A lone cysteine lies in a loop near the start of the target, a winged helix-turn-helix domain-containing protein from Paenibacillus macerans. Its backbone pairs with the first strand of a 78-residue minibinder, whose helix rests against the target nearby.

Target sequence: MKNDLPCALSHSEILLLTRLTENLGHIVRYNELLSVLFTEISVSDLQVYISRLRKKIEENPRKPKYLISIKGIGYMLMANRK

Starting binder: GYYLIIKENRIKLVDEDSGDEFIGEEESNGKLKAYYKRNGEIVGEITIDESYDPVMLLALVMRLFKVYKGVSASSLNQ

Folding the sequences together gives this model.
Amino acid sequence: MKNDLPCALSHSEILLLTRLTENLGHIVRYNELLSVLFTEISVSDLQVYISRLRKKIEENPRKPKYLISIKGIGYMLMANRK
Amino acid sequence: GYYLIIKENRIKLVDEDSGDEFIGEEESNGKLKAYYKRNGEIVGEITIDESYDPVMLLALVMRLFKVYKGVSASSLNQ
Repeated sequence: MKNDLPCALSHSEILLLTRLTENLGHIVRYNELLSVLFTEISVSDLQVYISRLRKKIEENPRKPKYLISIKGIGYMLMANRK
Repeated sequence: GYYLIIKENRIKLVDEDSGDEFIGEEESNGKLKAYYKRNGEIVGEITIDESYDPVMLLALVMRLFKVYKGVSASSLNQ
């Protein structure tokens, strides 16, 4: 959410953001994203975490610009030069 | 825990327990800068001489966060 209001980040969200930002501009496969979490979760549970991250960092979570799904493969965090 | 504050050209990640901050911002000259403040003092920083979308500020902030706080899963993975 881009409006000056604080958004709490869970430990899982921090772990996912760290891995995504370390690989900025590159696809991070589902299994790699799952591996950074301390709990066993499925790929479908990963979607919930990604949705929560999008609500915190995207201007419109339903039309993401930065945190992109690569169907069947994984996710990618993108930054473009201005 | 941590909380995130996002503006158009500034991002902060704040440690609720200590009040320490990881800050990313676009400077007036177009450069992107991120820095870590501990007890009100700048301890480390990263500067990029190129202009990027705001998500680059998040990436710089998270890089500093990993350096200074050490992510538990990354220490197990690396």

All structures and binding outcomes here come from computation rather than measurement. Each variant mutates the incumbent, the best binder so far, and the contact partners named are target residues.

## Variant 1

Leu4His changes the strand residue that pairs with target Cys7 and packs against Leu9. Asn77Gln changes a loop residue grazing target Arg19 and Val36. Is this variant predicted to hold on more tightly?

Result: Seemingly not; its modelled grip loosens. His4 meets target Pro6 instead, and the backbone bonds to Cys7 and Leu9 disappear, suggesting that the more polar ring unsettles the strand pairing.

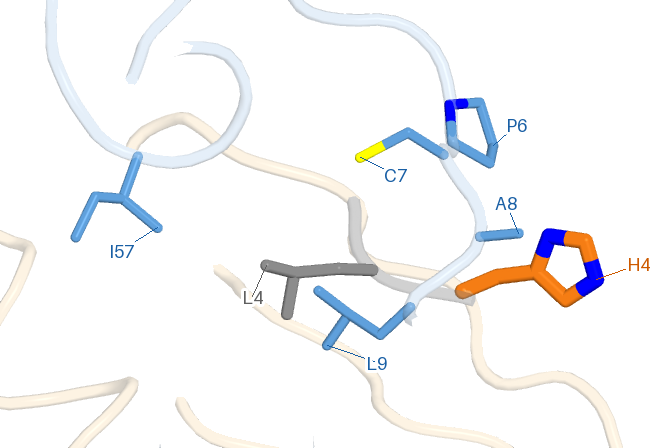
Leu4His near target Pro6, Cys7 and Leu9, with the old side chain gray, the new one orange and target residues blue. Only one of the repeated predictions is pictured each time, with dashes for its possible hydrogen bonds; the description keeps to bonds found in a majority of the models.

## Variant 2

Leu4Asn alters the same strand position, while Val55Lys replaces a helix residue nestled against target Tyr66, Leu77 and Ala79. How would they change engagement?

Result: Predicted engagement weakens greatly, and no reliable pose emerges. Polar or charged groups are probably costly to bury at these hydrophobic contacts.

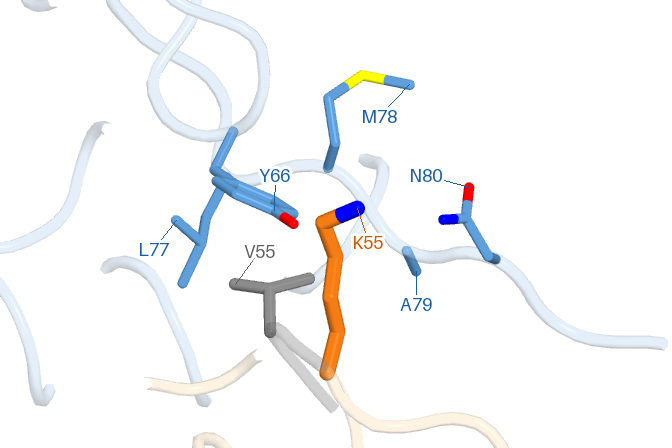
Val55Lys beside target Tyr66, Leu77 and Ala79.

## Variant 3

Glu50Tyr replaces a loop residue salt-bridged to target Arg81, and Val55Leu enlarges the valine beside target Ala79. Is a colleague justified in expecting poorer binding?

Result: Yes, predicted binding is far poorer. Tyr50 rests against Arg81 without the charge pairing, Leu55 loses Ala79, and bonds to target Lys82 vanish. Leucine may fit badly in the valine's space.

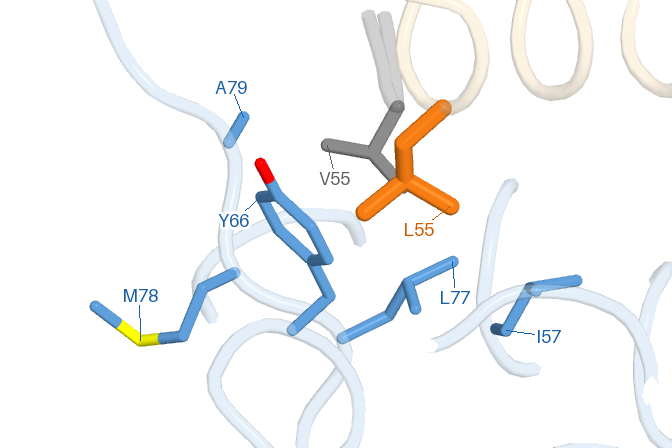
Val55Leu among target Tyr66, Leu77 and Ala79.

## Variant 4

Ile5Thr changes a strand residue touching target Asp4 and Pro6, and Lys7Arg swaps the salt-bridge partner of Asp4. Does the modelled hold tighten?

Result: Seemingly not; the predicted grip stays similar, and the incumbent stands. Thr5 only brushes its neighbours, while Arg7 keeps the bridge, so either positive side chain appears to serve.

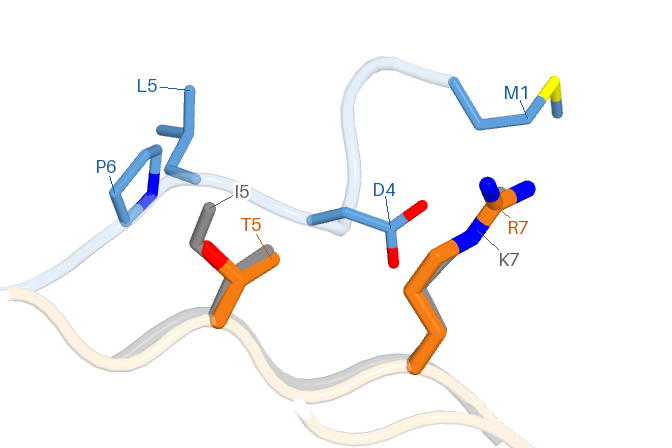
Ile5Thr and Lys7Arg near target Asp4 and Pro6.

## Variant 5

Leu4Met changes the side chain against target Leu9. Asp53Thr changes a loop residue that touches target Tyr66 and pairs with the Asn80 backbone. What happens to engagement?

Result: It is predicted to weaken. Met4 preserves the strand pairing, but Thr53 bonds to the Ala79 backbone instead, and salt bridges to target Arg81 and Lys82 break. A disturbed loop may contribute.

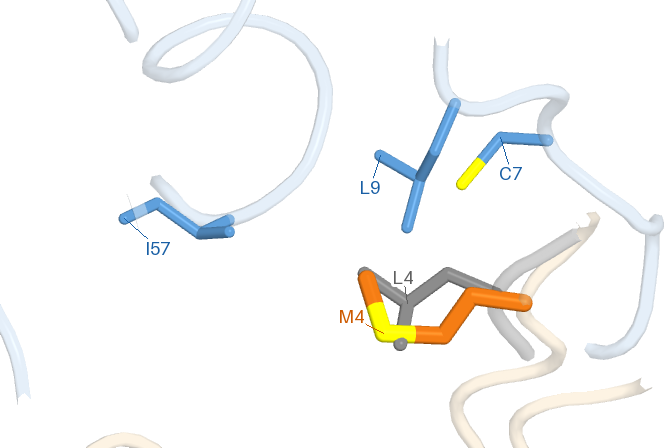
Leu4Met beside target Cys7, Leu9 and Ile57.

## Variant 6

Tyr2Leu alters a strand residue that pairs with target Leu9 and leans on Ile14. Ser72Phe alters a helix residue skimming target Phe38. Would you share a colleague's expectation of poorer binding?

Result: Computed binding is comparable, and neither mutation is kept. Leu2 makes both of the tyrosine's contacts, suggesting the ring is dispensable, while Phe72 finds no lasting partner.

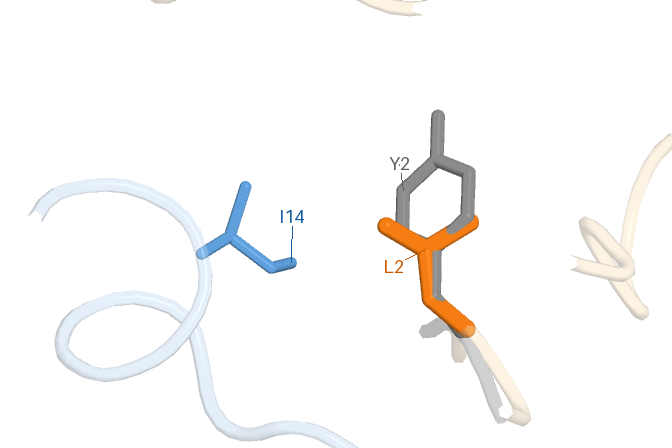
Tyr2Leu next to target Ile14.

## Variant 7

Ile5Thr, beside target Asp4 and Pro6, comes with two helix mutations: Pro54Lys, where proline grazes target Tyr66, and Ala73Ser, where alanine touches Phe38. Is a tighter hold predicted?

Result: Seemingly yes; the modelled grip tightens, and all three mutations enter the incumbent. Lys54 lies against Tyr66 and forms a salt bridge with target Glu59, while Thr5 retains Asp4 and Ser73 retains Phe38. The new charge pair plausibly helps, though its effect is not isolated.

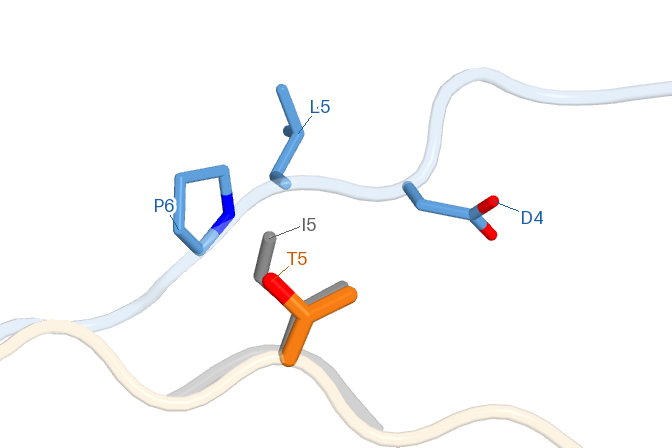
Ile5Thr alongside target Asp4, Leu5 and Pro6.

## Variant 8

Ile6Gln replaces a strand residue resting on target Ile57, and Ser73Tyr enlarges the helix residue touching target Phe38. How would engagement respond?

Result: Predicted engagement strengthens, and both mutations are carried forward. Gln6 hydrogen-bonds to the backbone of target Lys56. Tyr73 bonds to target His11 and packs against it, Ile14 and Leu15. Either could help, the amide by satisfying a backbone group and the ring by covering hydrophobic surface.

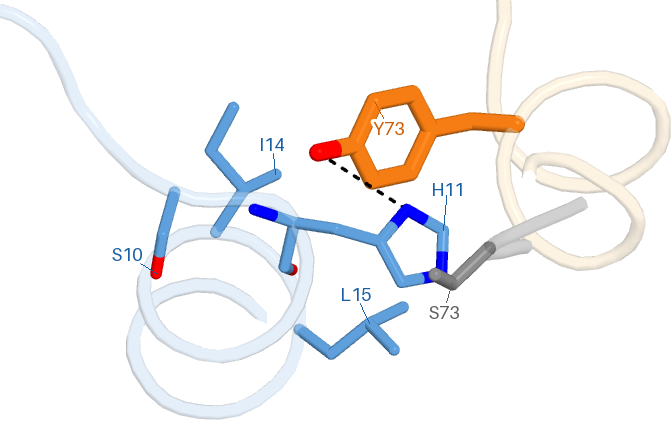
Ser73Tyr near target His11, Ile14 and Leu15, with the old binder laid onto the new pose.

## Variant 9

Thr5Met and Gln6Leu change strand residues contacting target Asp4 and Lys56, respectively. Lys66His changes a helix residue that touches target Thr18 and salt-bridges to Glu22. A colleague expects poorer binding; do you?

Result: Predicted binding is indeed much poorer. Met5 moves to target Pro6, Leu6 loses the hydrogen bond, and His66 offers Glu22 a hydrogen bond without a salt bridge. Diminished polar interactions may explain the drop.

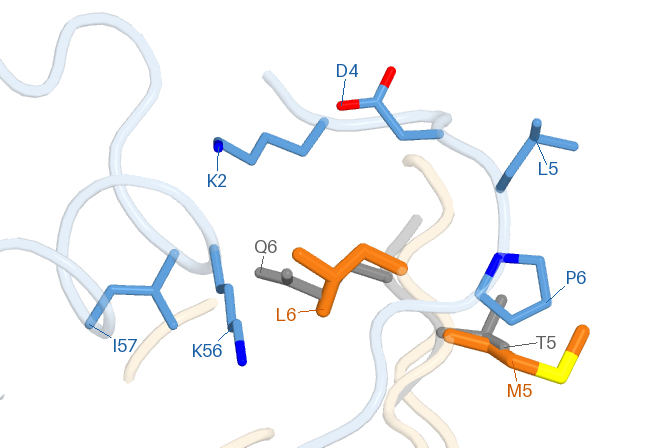
Gln6Leu and Thr5Met near target Asp4, Pro6 and Lys56.

## Variant 10

Lys7Glu reverses the charge facing target Asp4. Leu58Gln alters a helix residue lightly touching target Leu17, Thr21 and Ile57. Does the computed grip improve?

Result: Seemingly not; it is predicted to loosen sharply, leaving no dependable pose. Repulsion from Asp4 and a polar amide in largely hydrophobic surroundings are both possible causes.

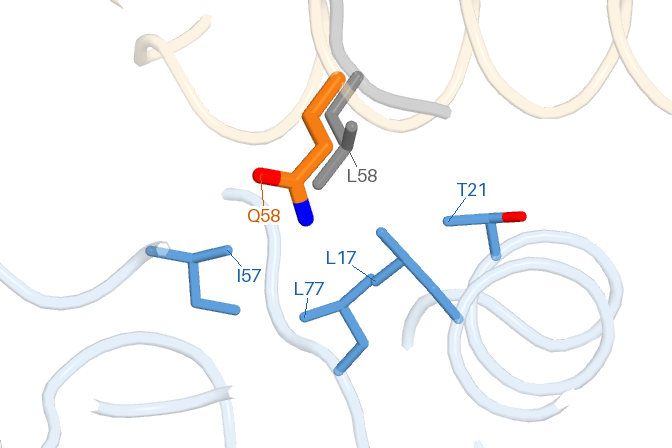
Leu58Gln among target Leu17, Thr21 and Ile57.

## Variant 11

Leu4Asp changes the leucine against target Leu9, Phe65Trp enlarges a helix ring on Ile14, and Gln78Ile replaces the binder's last residue, which touches Phe38. How does engagement fare?

Result: Modelled engagement weakens greatly, and the pose shifts. Trp65 keeps Ile14, but binder Asp4 and Ile78 have no stable contacts, and Tyr2 loses its pairing with target Leu9. The charge probably dislodges the strand.

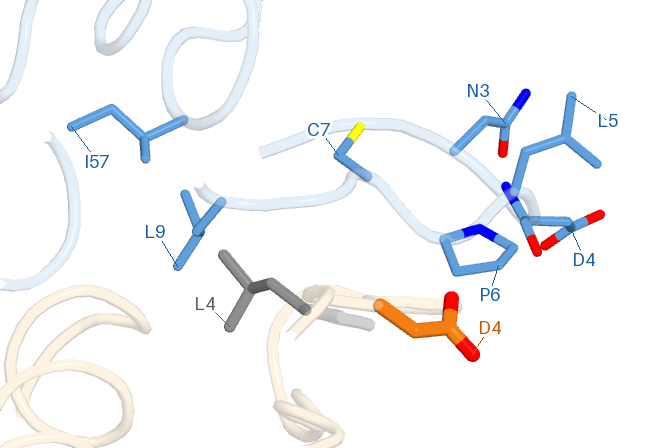
Leu4Asp near target Cys7, Leu9 and Ile57.

## Variant 12

Met62Arg replaces a helix residue lying on target Thr18 and Thr21, and Lys66Tyr replaces the partner of target Glu22. Is a colleague's forecast of poorer binding sound?

Result: Yes, predicted binding falls steeply, with no trustworthy pose to inspect. Arginine may bury an unpaired charge, and tyrosine cannot supply the salt bridge.

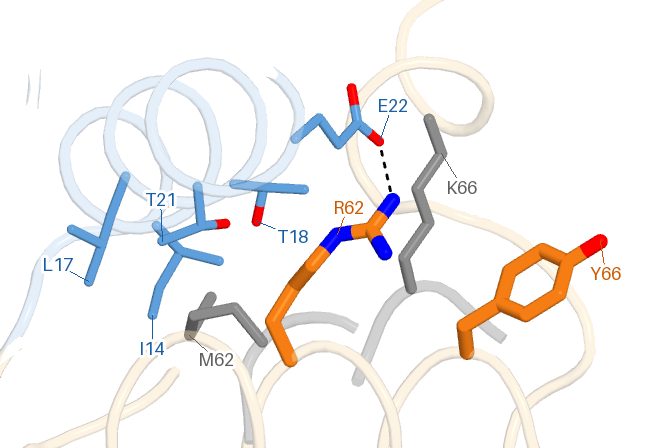
Met62Arg and Lys66Tyr facing target Thr18, Thr21 and Glu22.

## Variant 13

Glu8Leu changes a loop residue with no regular partner. Val55Leu changes the contact with target Tyr66 and Leu77 through Ala79, and Phe65Tyr the ring on Ile14. Should we expect a firmer hold?

Result: Seemingly not; the predicted grip is far looser. Leu8 stays unengaged and Tyr65 keeps Ile14, but Leu55 loses target Met78, and binder Tyr73 slips off Ile14 and Leu15. As in variant 3, leucine may crowd the helix out of position.

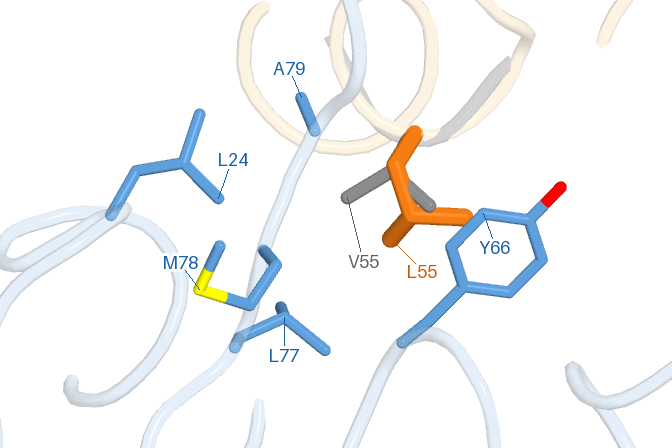
Val55Leu beside target Tyr66, Met78 and Ala79.

## Variant 14

Gln6Phe replaces the amide bonded to target Lys56, Glu26Gln neutralizes a third-strand residue bridged to Lys82, and Ser74Thr alters a helix residue brushing Phe38. How would engagement change?

Result: Computed engagement weakens. Phe6 touches target Met1 and pairs with the Asp4 backbone, and Thr74 meets Phe38. These gains apparently fail to offset losses that include the Lys56 bond and the Lys82 bridge.

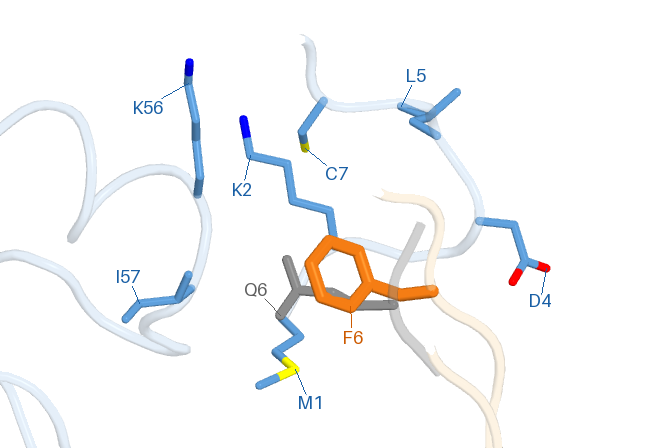
Gln6Phe near target Met1, Asp4 and Lys56.

## Variant 15

Tyr2Leu, beside target Leu9 and Ile14, joins Lys66Arg, facing target Thr18 and Glu22. Is poorer binding predicted, as a colleague suspects?

Result: No, predicted binding is comparable, and the incumbent stays. Both replacements reproduce the old contacts, presumably because one remains hydrophobic and the other positive.

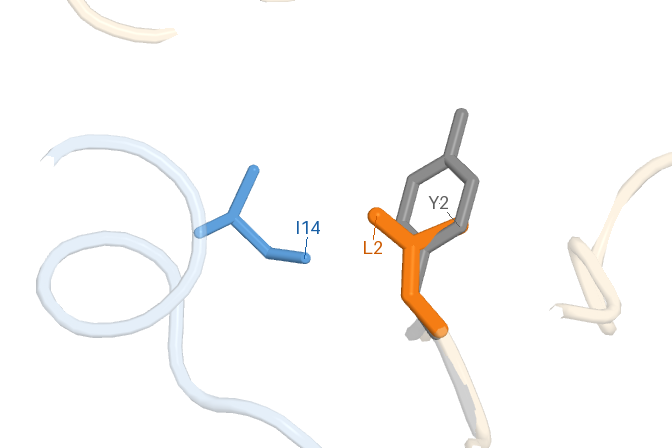
Tyr2Leu against target Ile14.

## Variant 16

Asp53Ser shortens a loop residue touching target Ala79 and hydrogen-bonded to Asn80. Leu58Phe enlarges the residue skimming target Leu17, Thr21 and Ile57, and Leu76Tyr changes a loop residue grazing His11. Is the modelled hold tighter?

Result: Seemingly not; the predicted grip loosens greatly. Ser53 keeps its bonds to the Asn80 backbone but loses the one to its side chain, Phe58 reaches Ile57, and Tyr76 finds no steady partner. Backbone bonds to target Lys82 and Ile57 also disappear, perhaps through a slacker loop or a crowded helix.

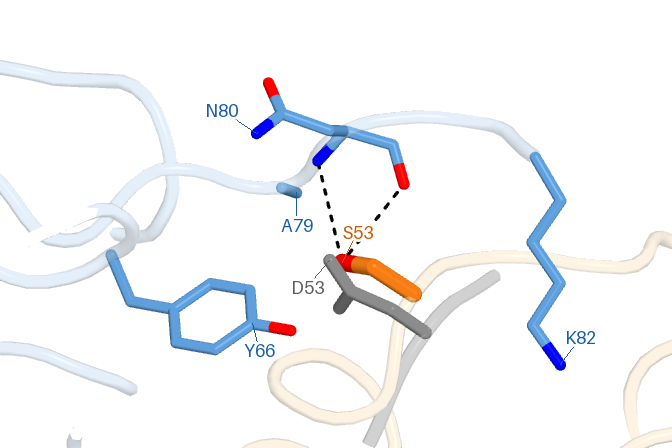
Asp53Ser near target Tyr66, Ala79 and Asn80.

## What the target wants

The overall best is variant 8, carrying Ile5Thr, Ile6Gln, Pro54Lys and Ala73Tyr (by way of serine). It is predicted to bind far better than the start, with a confidently modelled interface.

Final binder: GYYLTQKENRIKLVDEDSGDEFIGEEESNGKLKAYYKRNGEIVGEITIDESYDKVMLLALVMRLFKVYKGVSYSSLNQ

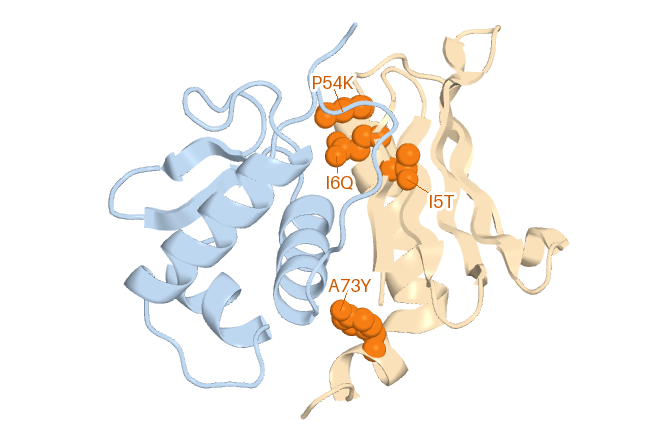
The final complex, with the target pale blue, the binder pale orange and side chains that differ from the start as orange spheres.

Because mutations come in groups, preferences at single positions are inferences. On the binder's first strand, the predictions favor backbone pairing with target Cys7 and Leu9, leucine at position 4, glutamine at 6 reaching the target's Lys56 backbone, and a positive charge at 7 facing target Asp4. Position 2 accepts tyrosine or leucine.

Along the binder's helix, they favor Lys54 and a compact Val55 beside target Tyr66, Leu58 at its present size, Met62 against target Thr18 and Thr21, and Phe65 on Ile14. Lysine or arginine at 66 suits target Glu22, and Tyr73 suits the patch around His11. Binder Asp53 and Glu26 secure the target's tail through Asn80 and Lys82.

The predictions disfavor polar or charged replacements at binder positions 4, 55, 58 and 62, extra bulk at 55 or 58, and hydrophobic residues in place of Gln6. They also argue against giving up the salt bridges to target Asp4, Glu22 and Lys82.